The starting design was an 87-residue minibinder modelled against FabZ, the 3-hydroxyacyl-[acyl-carrier-protein] dehydratase of Sulfitobacter litoralis. Every structure here was a computed model, and every binding outcome a prediction drawn from such models rather than a measurement.

Target sequence: MAETYARADLDLIKKIIPHRDPFLMIDEVIEIDGYKSGVGIKNVRADDPILAGHFPDDPVFPGVLIIEAMGQTAGLVAGLGMRAYGSDGPVGRVALMTIDKVRLKHPVYGGDRLELHLQTLRGGPGARIWTFKGEAKVGSKTVCLAEFNGMHDTSQK

Starting design: MLSEEEKMELLFEGMKDLLLMIVETNDALDEEEVASHLEAAKEILRQIREKHGEDSPEGRELLRKWDEFEAEVKRLVEEKRRRRERR

The binder met the target with two helices and the loop between them. Its first helix laid Leu11, Met15, Leu18 and Ile22 across a largely hydrophobic surface that included the target's Phe23, Ile50, Val64, Leu65 and Ile67. Binder residues Thr25 to Ala28 ran beside the target strand carrying Ile99 and Asp100. The second helix stretched from the target's Leu104, past Pro62, to Ile50.

The first mutant carried tyrosine in place of the binder's Glu33 and was predicted to destabilize the complex severely. Glu33 had rested against the target's Arg103 and Leu104 and hydrogen-bonded to the Leu104 backbone. With tyrosine, the binder could not be placed reliably. A bulky, neutral ring was probably a poor substitute for a carboxylate lying beside an arginine.

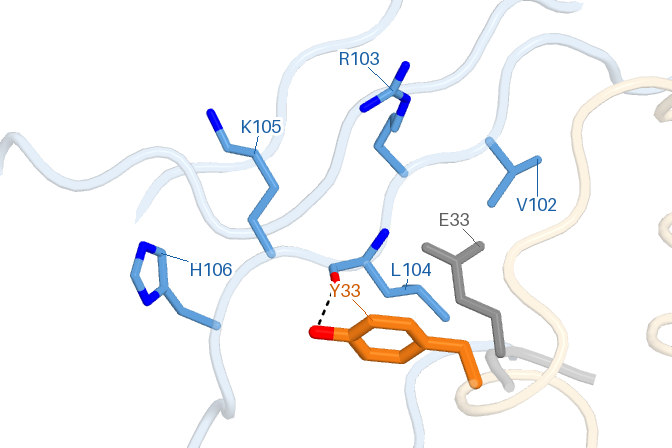
Tyrosine in place of Glu33 near the target's Arg103 and Leu104, with the old side chain gray, the new one orange and target residues blue. In every panel, a dashed line is a polar contact in that particular model; only those that persist from model to model count as bonds in the text.

Arginine in place of Glu33 was also computed to be highly unfavorable, and the pose was again uncertain. Arginine cannot accept a hydrogen bond as glutamate does, and it would bring a positive charge toward the target's Arg103. Both results suggested that this site suited an acidic acceptor.

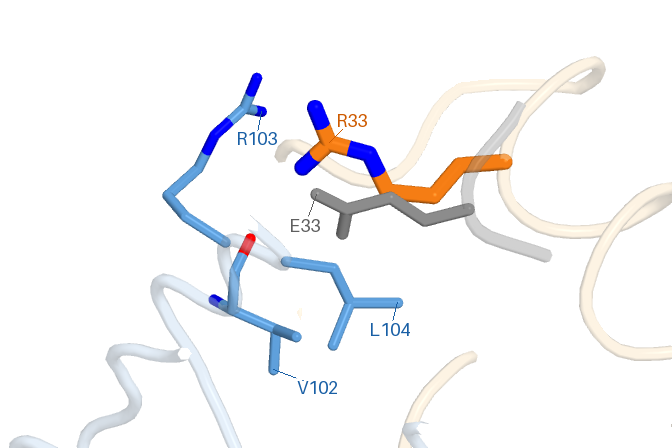
Arginine in place of Glu33, superimposed on the baseline pose beside the target's Val102, Arg103 and Leu104.

Valine in place of the binder's His37, on the second helix, was predicted to be very damaging. Histidine had touched the target's Gly63, Val64 and Leu104 and hydrogen-bonded to the Val64 backbone, whereas valine reached only Val64. Elsewhere, binder Met21 left the target's Met97, and the binder loop lost backbone hydrogen bonds from Asn26 to target Ile99 and from Asp27 to target Asp100. Valine seemed too short to span the site.

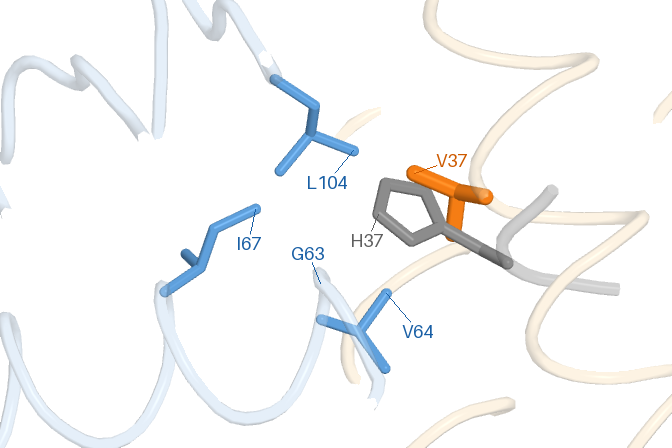
Valine in place of His37, with the target's Gly63, Val64, Ile67 and Leu104.

The next mutant combined tyrosine in place of Lys7, isoleucine in place of Leu18, isoleucine in place of Thr25 and serine in place of Ala40. It was predicted to destabilize the complex greatly, and no dependable binding mode emerged. Binder Lys7 had formed a salt bridge with the target's Asp21, and binder Thr25 a hydrogen bond to the target's Ile99 backbone. Their replacements lacked the charge and the hydroxyl, respectively, but the effect could not be assigned to any one mutation.

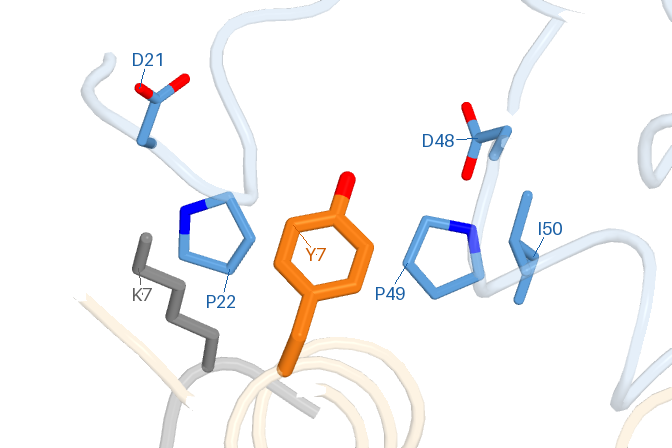
Tyrosine in place of Lys7, with the target's Asp21, Pro22 and Ile50.

Tyrosine in place of the binder's Leu18 was computed to be strongly unfavorable. Leucine had fitted against the target's Val64 and Glu68 from the middle of the first helix, and the mutant had no well-defined pose. A longer, rigid ring may have been hard to accommodate there.

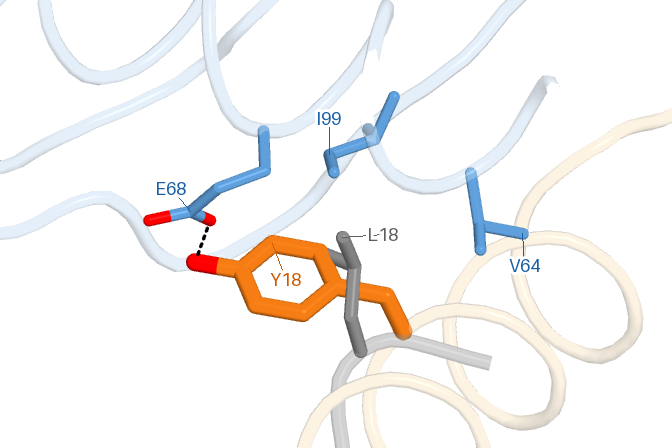
Tyrosine in place of Leu18, with the target's Val64, Glu68 and Ile99.

With threonine in place of the binder's Leu19, the prediction was again for heavy damage. Both residues only grazed the target's Val64, so direct contact explained little. However, binder Met21 lost the target's Met97, and the hydrogen bonds from binder Asn26 to target Ile99 and binder His37 to target Val64 disappeared. Threonine, less favorable in a helix, may have disturbed the binder's own structure.

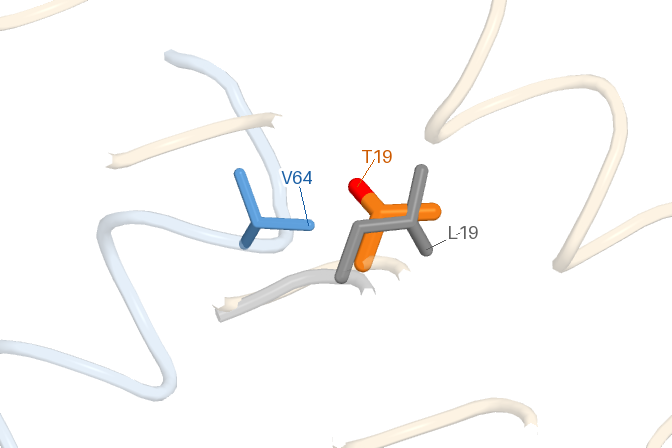
Threonine in place of Leu19, near the target's Val64.

Threonine in place of the binder's Ala40, on the second helix, was predicted to stabilize the complex. Like alanine, it sat against the target's Pro62, where its extra bulk may have made a snugger fit. Binder Met8 also gained contact with the target's Ile50. Binder Met21 lost the target's Met97, Glu43 lost the target's Gly53, and His37 lost its hydrogen bond to the target's Val64, so those interactions appeared dispensable. This mutant became the baseline.

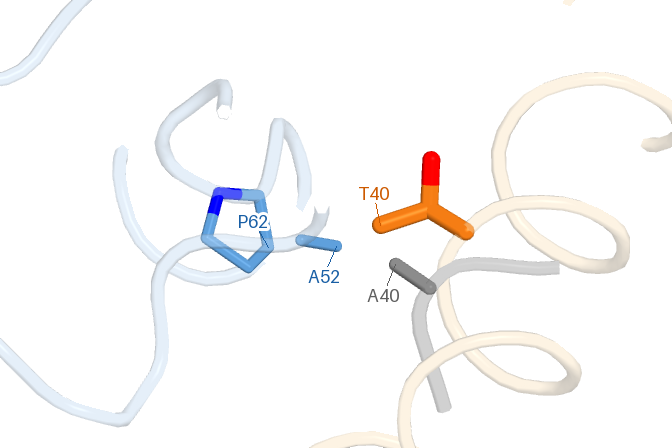
Threonine in place of Ala40, with the target's Ala52 and Pro62.

On that baseline, serine in place of the binder's Thr25 was computed to be unfavorable. Serine kept both the contact with the target's Thr98 and the hydrogen bond to its Ile99 backbone. Amid small shifts elsewhere, though, the neighboring binder Asn26 lost its backbone pairing with Ile99. Threonine's methyl group may have helped hold the loop against the strand.

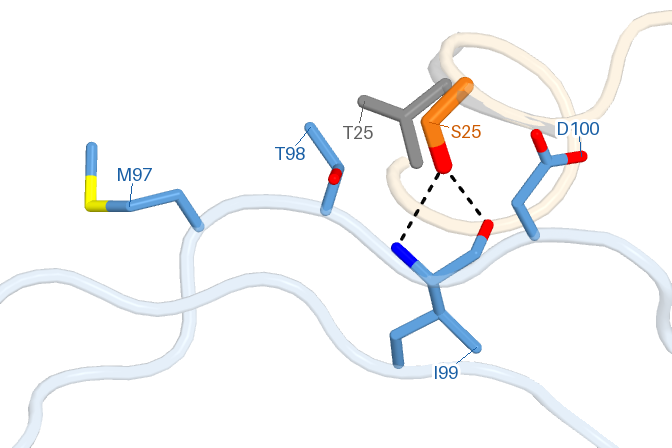
Serine in place of Thr25, beside the target strand from Met97 to Asp100.

Asparagine in place of Leu2, glutamine in place of Glu4, phenylalanine in place of Leu11 and leucine in place of Asn26 were together predicted to be severely damaging. The model settled on no convincing arrangement. Binder Leu2 and Glu4 had made little or no contact, whereas Leu11 had nestled against the target's Pro22, Phe23 and Ile50, and Asn26 had hydrogen-bonded to the target backbone at Ile99 and Lys101. Crowding at position 11 and lost polarity at position 26 were plausible causes, but neither was isolated.

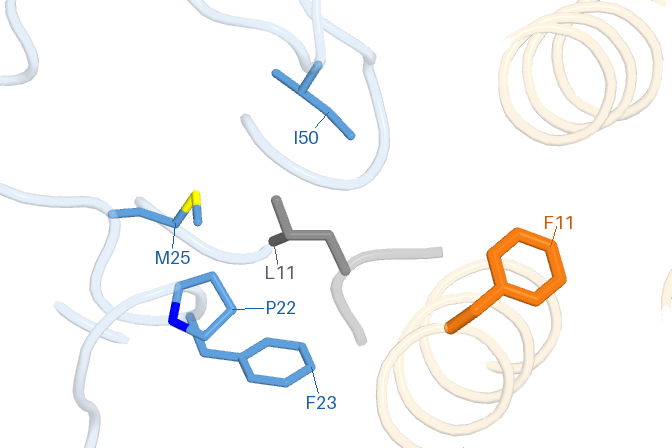
Phenylalanine in place of Leu11, superimposed on the baseline pose among the target's Pro22, Phe23, Met25 and Ile50.

Proline in place of the binder's Glu39 was predicted to destabilize the complex sharply, leaving the binder's position unresolved. Glutamate had leaned against the target's His54. Proline lacks the backbone NH that a helix needs, so distortion of the second helix probably mattered more than that contact.

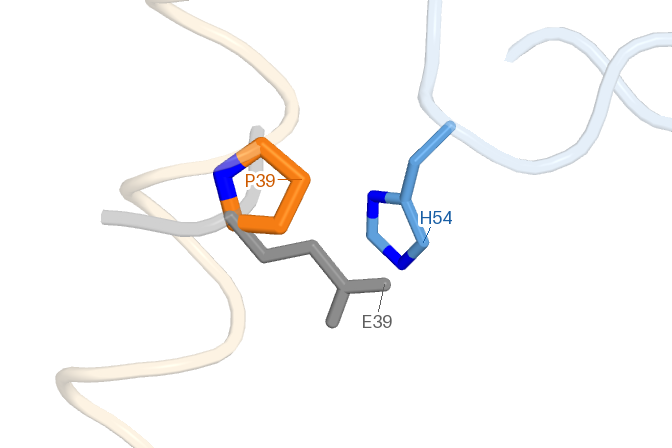
Proline in place of Glu39, next to the target's His54.

Glutamate in place of the binder's Ile44 was computed to be very unfavorable. Isoleucine had covered the target's Ile50 and Ala52, and the mutant yielded no trustworthy pose. A charge pressed onto this nonpolar patch would likely shed water with nothing to compensate.

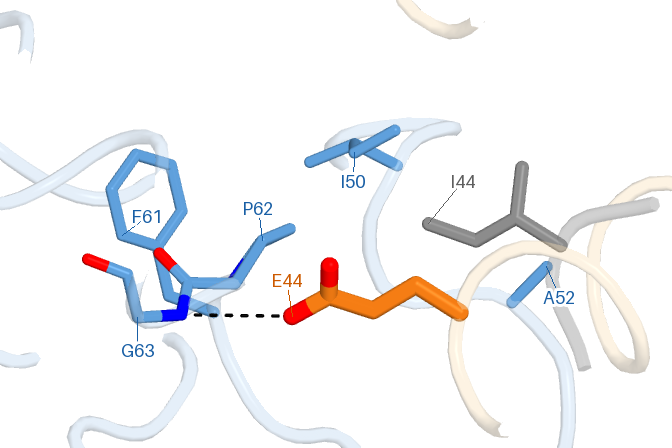
Glutamate in place of Ile44, with the target's Ile50, Ala52 and Pro62.

Leucine in place of Ile44 was likewise predicted to be highly damaging. It kept the target's Ile50 but lost Ala52, while binder Glu43 regained the target's Gly53. Such modest shifts did not fully explain so large an effect, but they suggested that isoleucine's shape mattered as well as its hydrophobicity.

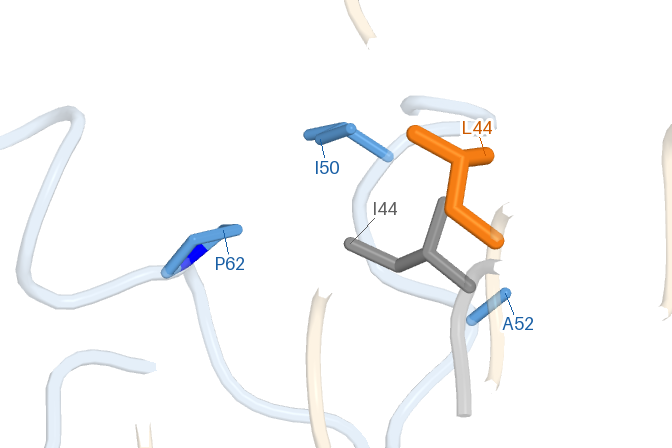
Leucine in place of Ile44, with the target's Ile50, Ala52 and Pro62.

Another mutant had phenylalanine in place of Gly14, leucine in place of Met21, arginine in place of Ser36 and aspartate in place of Glu43, and was predicted to be advantageous. Binder Gly14 had only brushed the target's Phe23, but phenylalanine reached Phe23, Leu65 and Glu68, apparently filling empty space as binder Leu11 gave up Phe23. Binder Arg36 hydrogen-bonded to the target's Leu104 backbone, where serine had made no lasting contact. Leu21 kept methionine's contact with the target's Ile99, and Asp43 lay against the target's Gly53 and His54 instead of Ala52. The new ring and hydrogen bond were attractive explanations, although neither was tested alone. All four mutations passed into the new baseline.

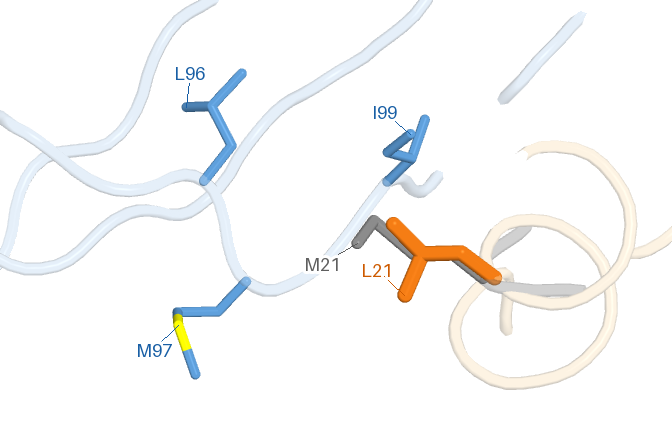
Leucine in place of Met21, with the target's Leu96, Met97 and Ile99.

Glycine in place of Leu10, methionine in place of Leu18, asparagine in place of Asp27 and tyrosine in place of His37 were jointly computed to be strongly unfavorable. Binder position 10 nearly lost the target's Phe23, and position 18 kept the target's Glu68 but lost Val64. Binder Tyr37 exchanged the target's Gly63 for Ile67, while Asn27 removed a like-charge encounter with the target's Asp100 and added a hydrogen bond to it. Any benefit may have been outweighed by thinner hydrophobic packing and a flexible glycine within the first helix.

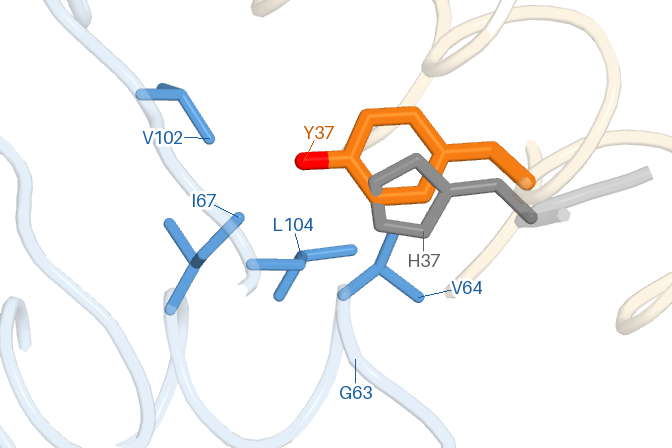
Tyrosine in place of His37, with the target's Gly63, Val64, Ile67 and Leu104.

Arginine in place of the binder's Lys7 was predicted to be tolerated, with essentially no change. It preserved the salt bridge to the target's Asp21 and the contact with Pro22, and the packing elsewhere shifted only a little. Either positive side chain seemed to serve, and the baseline kept lysine.

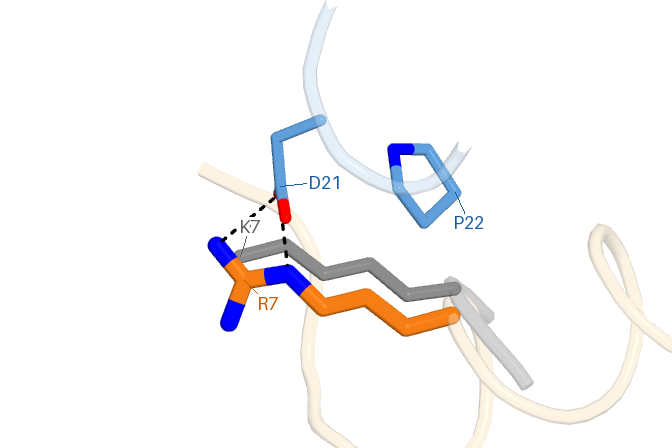
Arginine in place of Lys7, beside the target's Asp21 and Pro22.

A mutant with phenylalanine in place of Leu11, glutamine in place of Glu33, tyrosine in place of Arg36 and lysine in place of Arg46 was predicted to destabilize the complex markedly. Its docking was uncertain. Binder Leu11 had by now been lying against the target's Met25, Ile50 and Leu65, while Arg46 scarcely reached the target. Binder Glu33 and Arg36 had both hydrogen-bonded to the target's Leu104 backbone. Altering that pair or enlarging position 11 could each have been responsible.

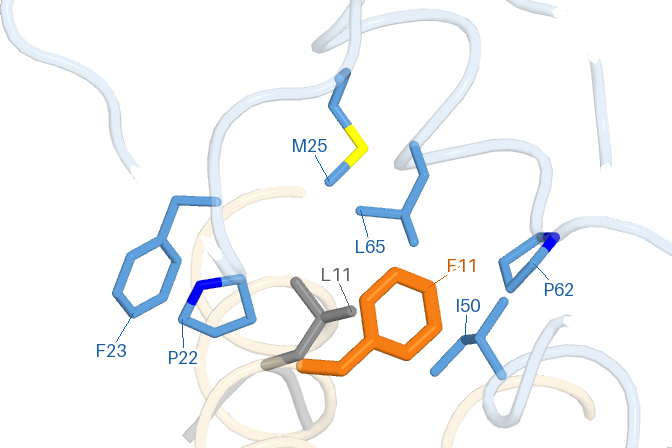
Phenylalanine in place of Leu11, superimposed on the baseline pose near the target's Phe23, Met25, Ile50 and Leu65.

Tyrosine in place of Met8, tyrosine in place of Phe14, valine in place of Asn26 and tyrosine in place of Arg36 were together computed to be highly unfavorable, and gave no credible pose. Binder Met8 had touched the target's Pro49. The other mutations added a hydroxyl to the ring beside the target's Phe23 and Leu65, removed the loop's amide near the target's Lys101, and replaced the arginine bonded to the target's Leu104. Their separate effects remained unknown.

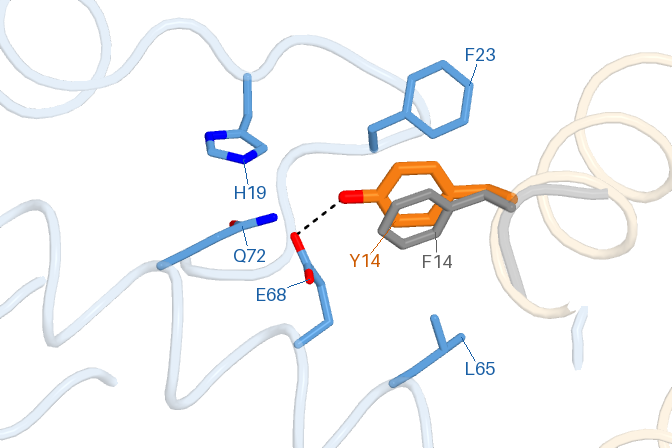
Tyrosine in place of Phe14, with the target's Phe23, Leu65 and Glu68.

The best design overall carried Phe14, Leu21, Arg36, Thr40 and Asp43. Its interface was modelled with confidence, and its complex was predicted to be far more stable than that of the starting design.

Final design: MLSEEEKMELLFEFMKDLLLLIVETNDALDEEEVARHLETAKDILRQIREKHGEDSPEGRELLRKWDEFEAEVKRLVEEKRRRRERR

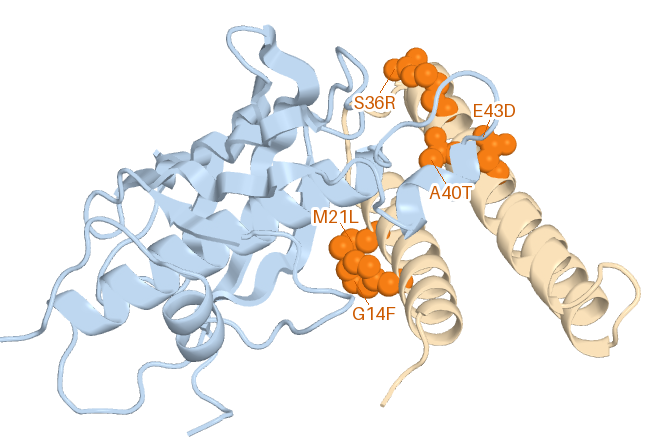
The whole final complex, with the target pale blue, the binder pale orange and the side chains that differ from the start as orange spheres.

Overall, the predictions favored a hydrophobic first helix, with binder Leu11, Phe14, Met15, Leu18 and Ile22 covering the target's surface around Phe23, Ile50, Val64, Leu65 and Ile67, and lysine or arginine at position 7 facing the target's Asp21. In the binder loop they favored Thr25 and an Asn26 paired with the target's Ile99 backbone, a pairing lost in several mutants with poorer predictions. On the second helix they favored an acidic Glu33 beside the target's Arg103 and Leu104, His37 spanning the target's Gly63, Val64 and Leu104, threonine at position 40 against the target's Pro62, and specifically isoleucine at position 44 against the target's Ile50. Phe14 and Arg36 added contacts but were supported only as part of a group.

The predictions argued against tyrosine at binder positions 18 and 33, a positive charge at 33, smaller side chains at 19, 25 and 37, proline at 39 within the helix, and either a charge or a differently branched side chain at 44.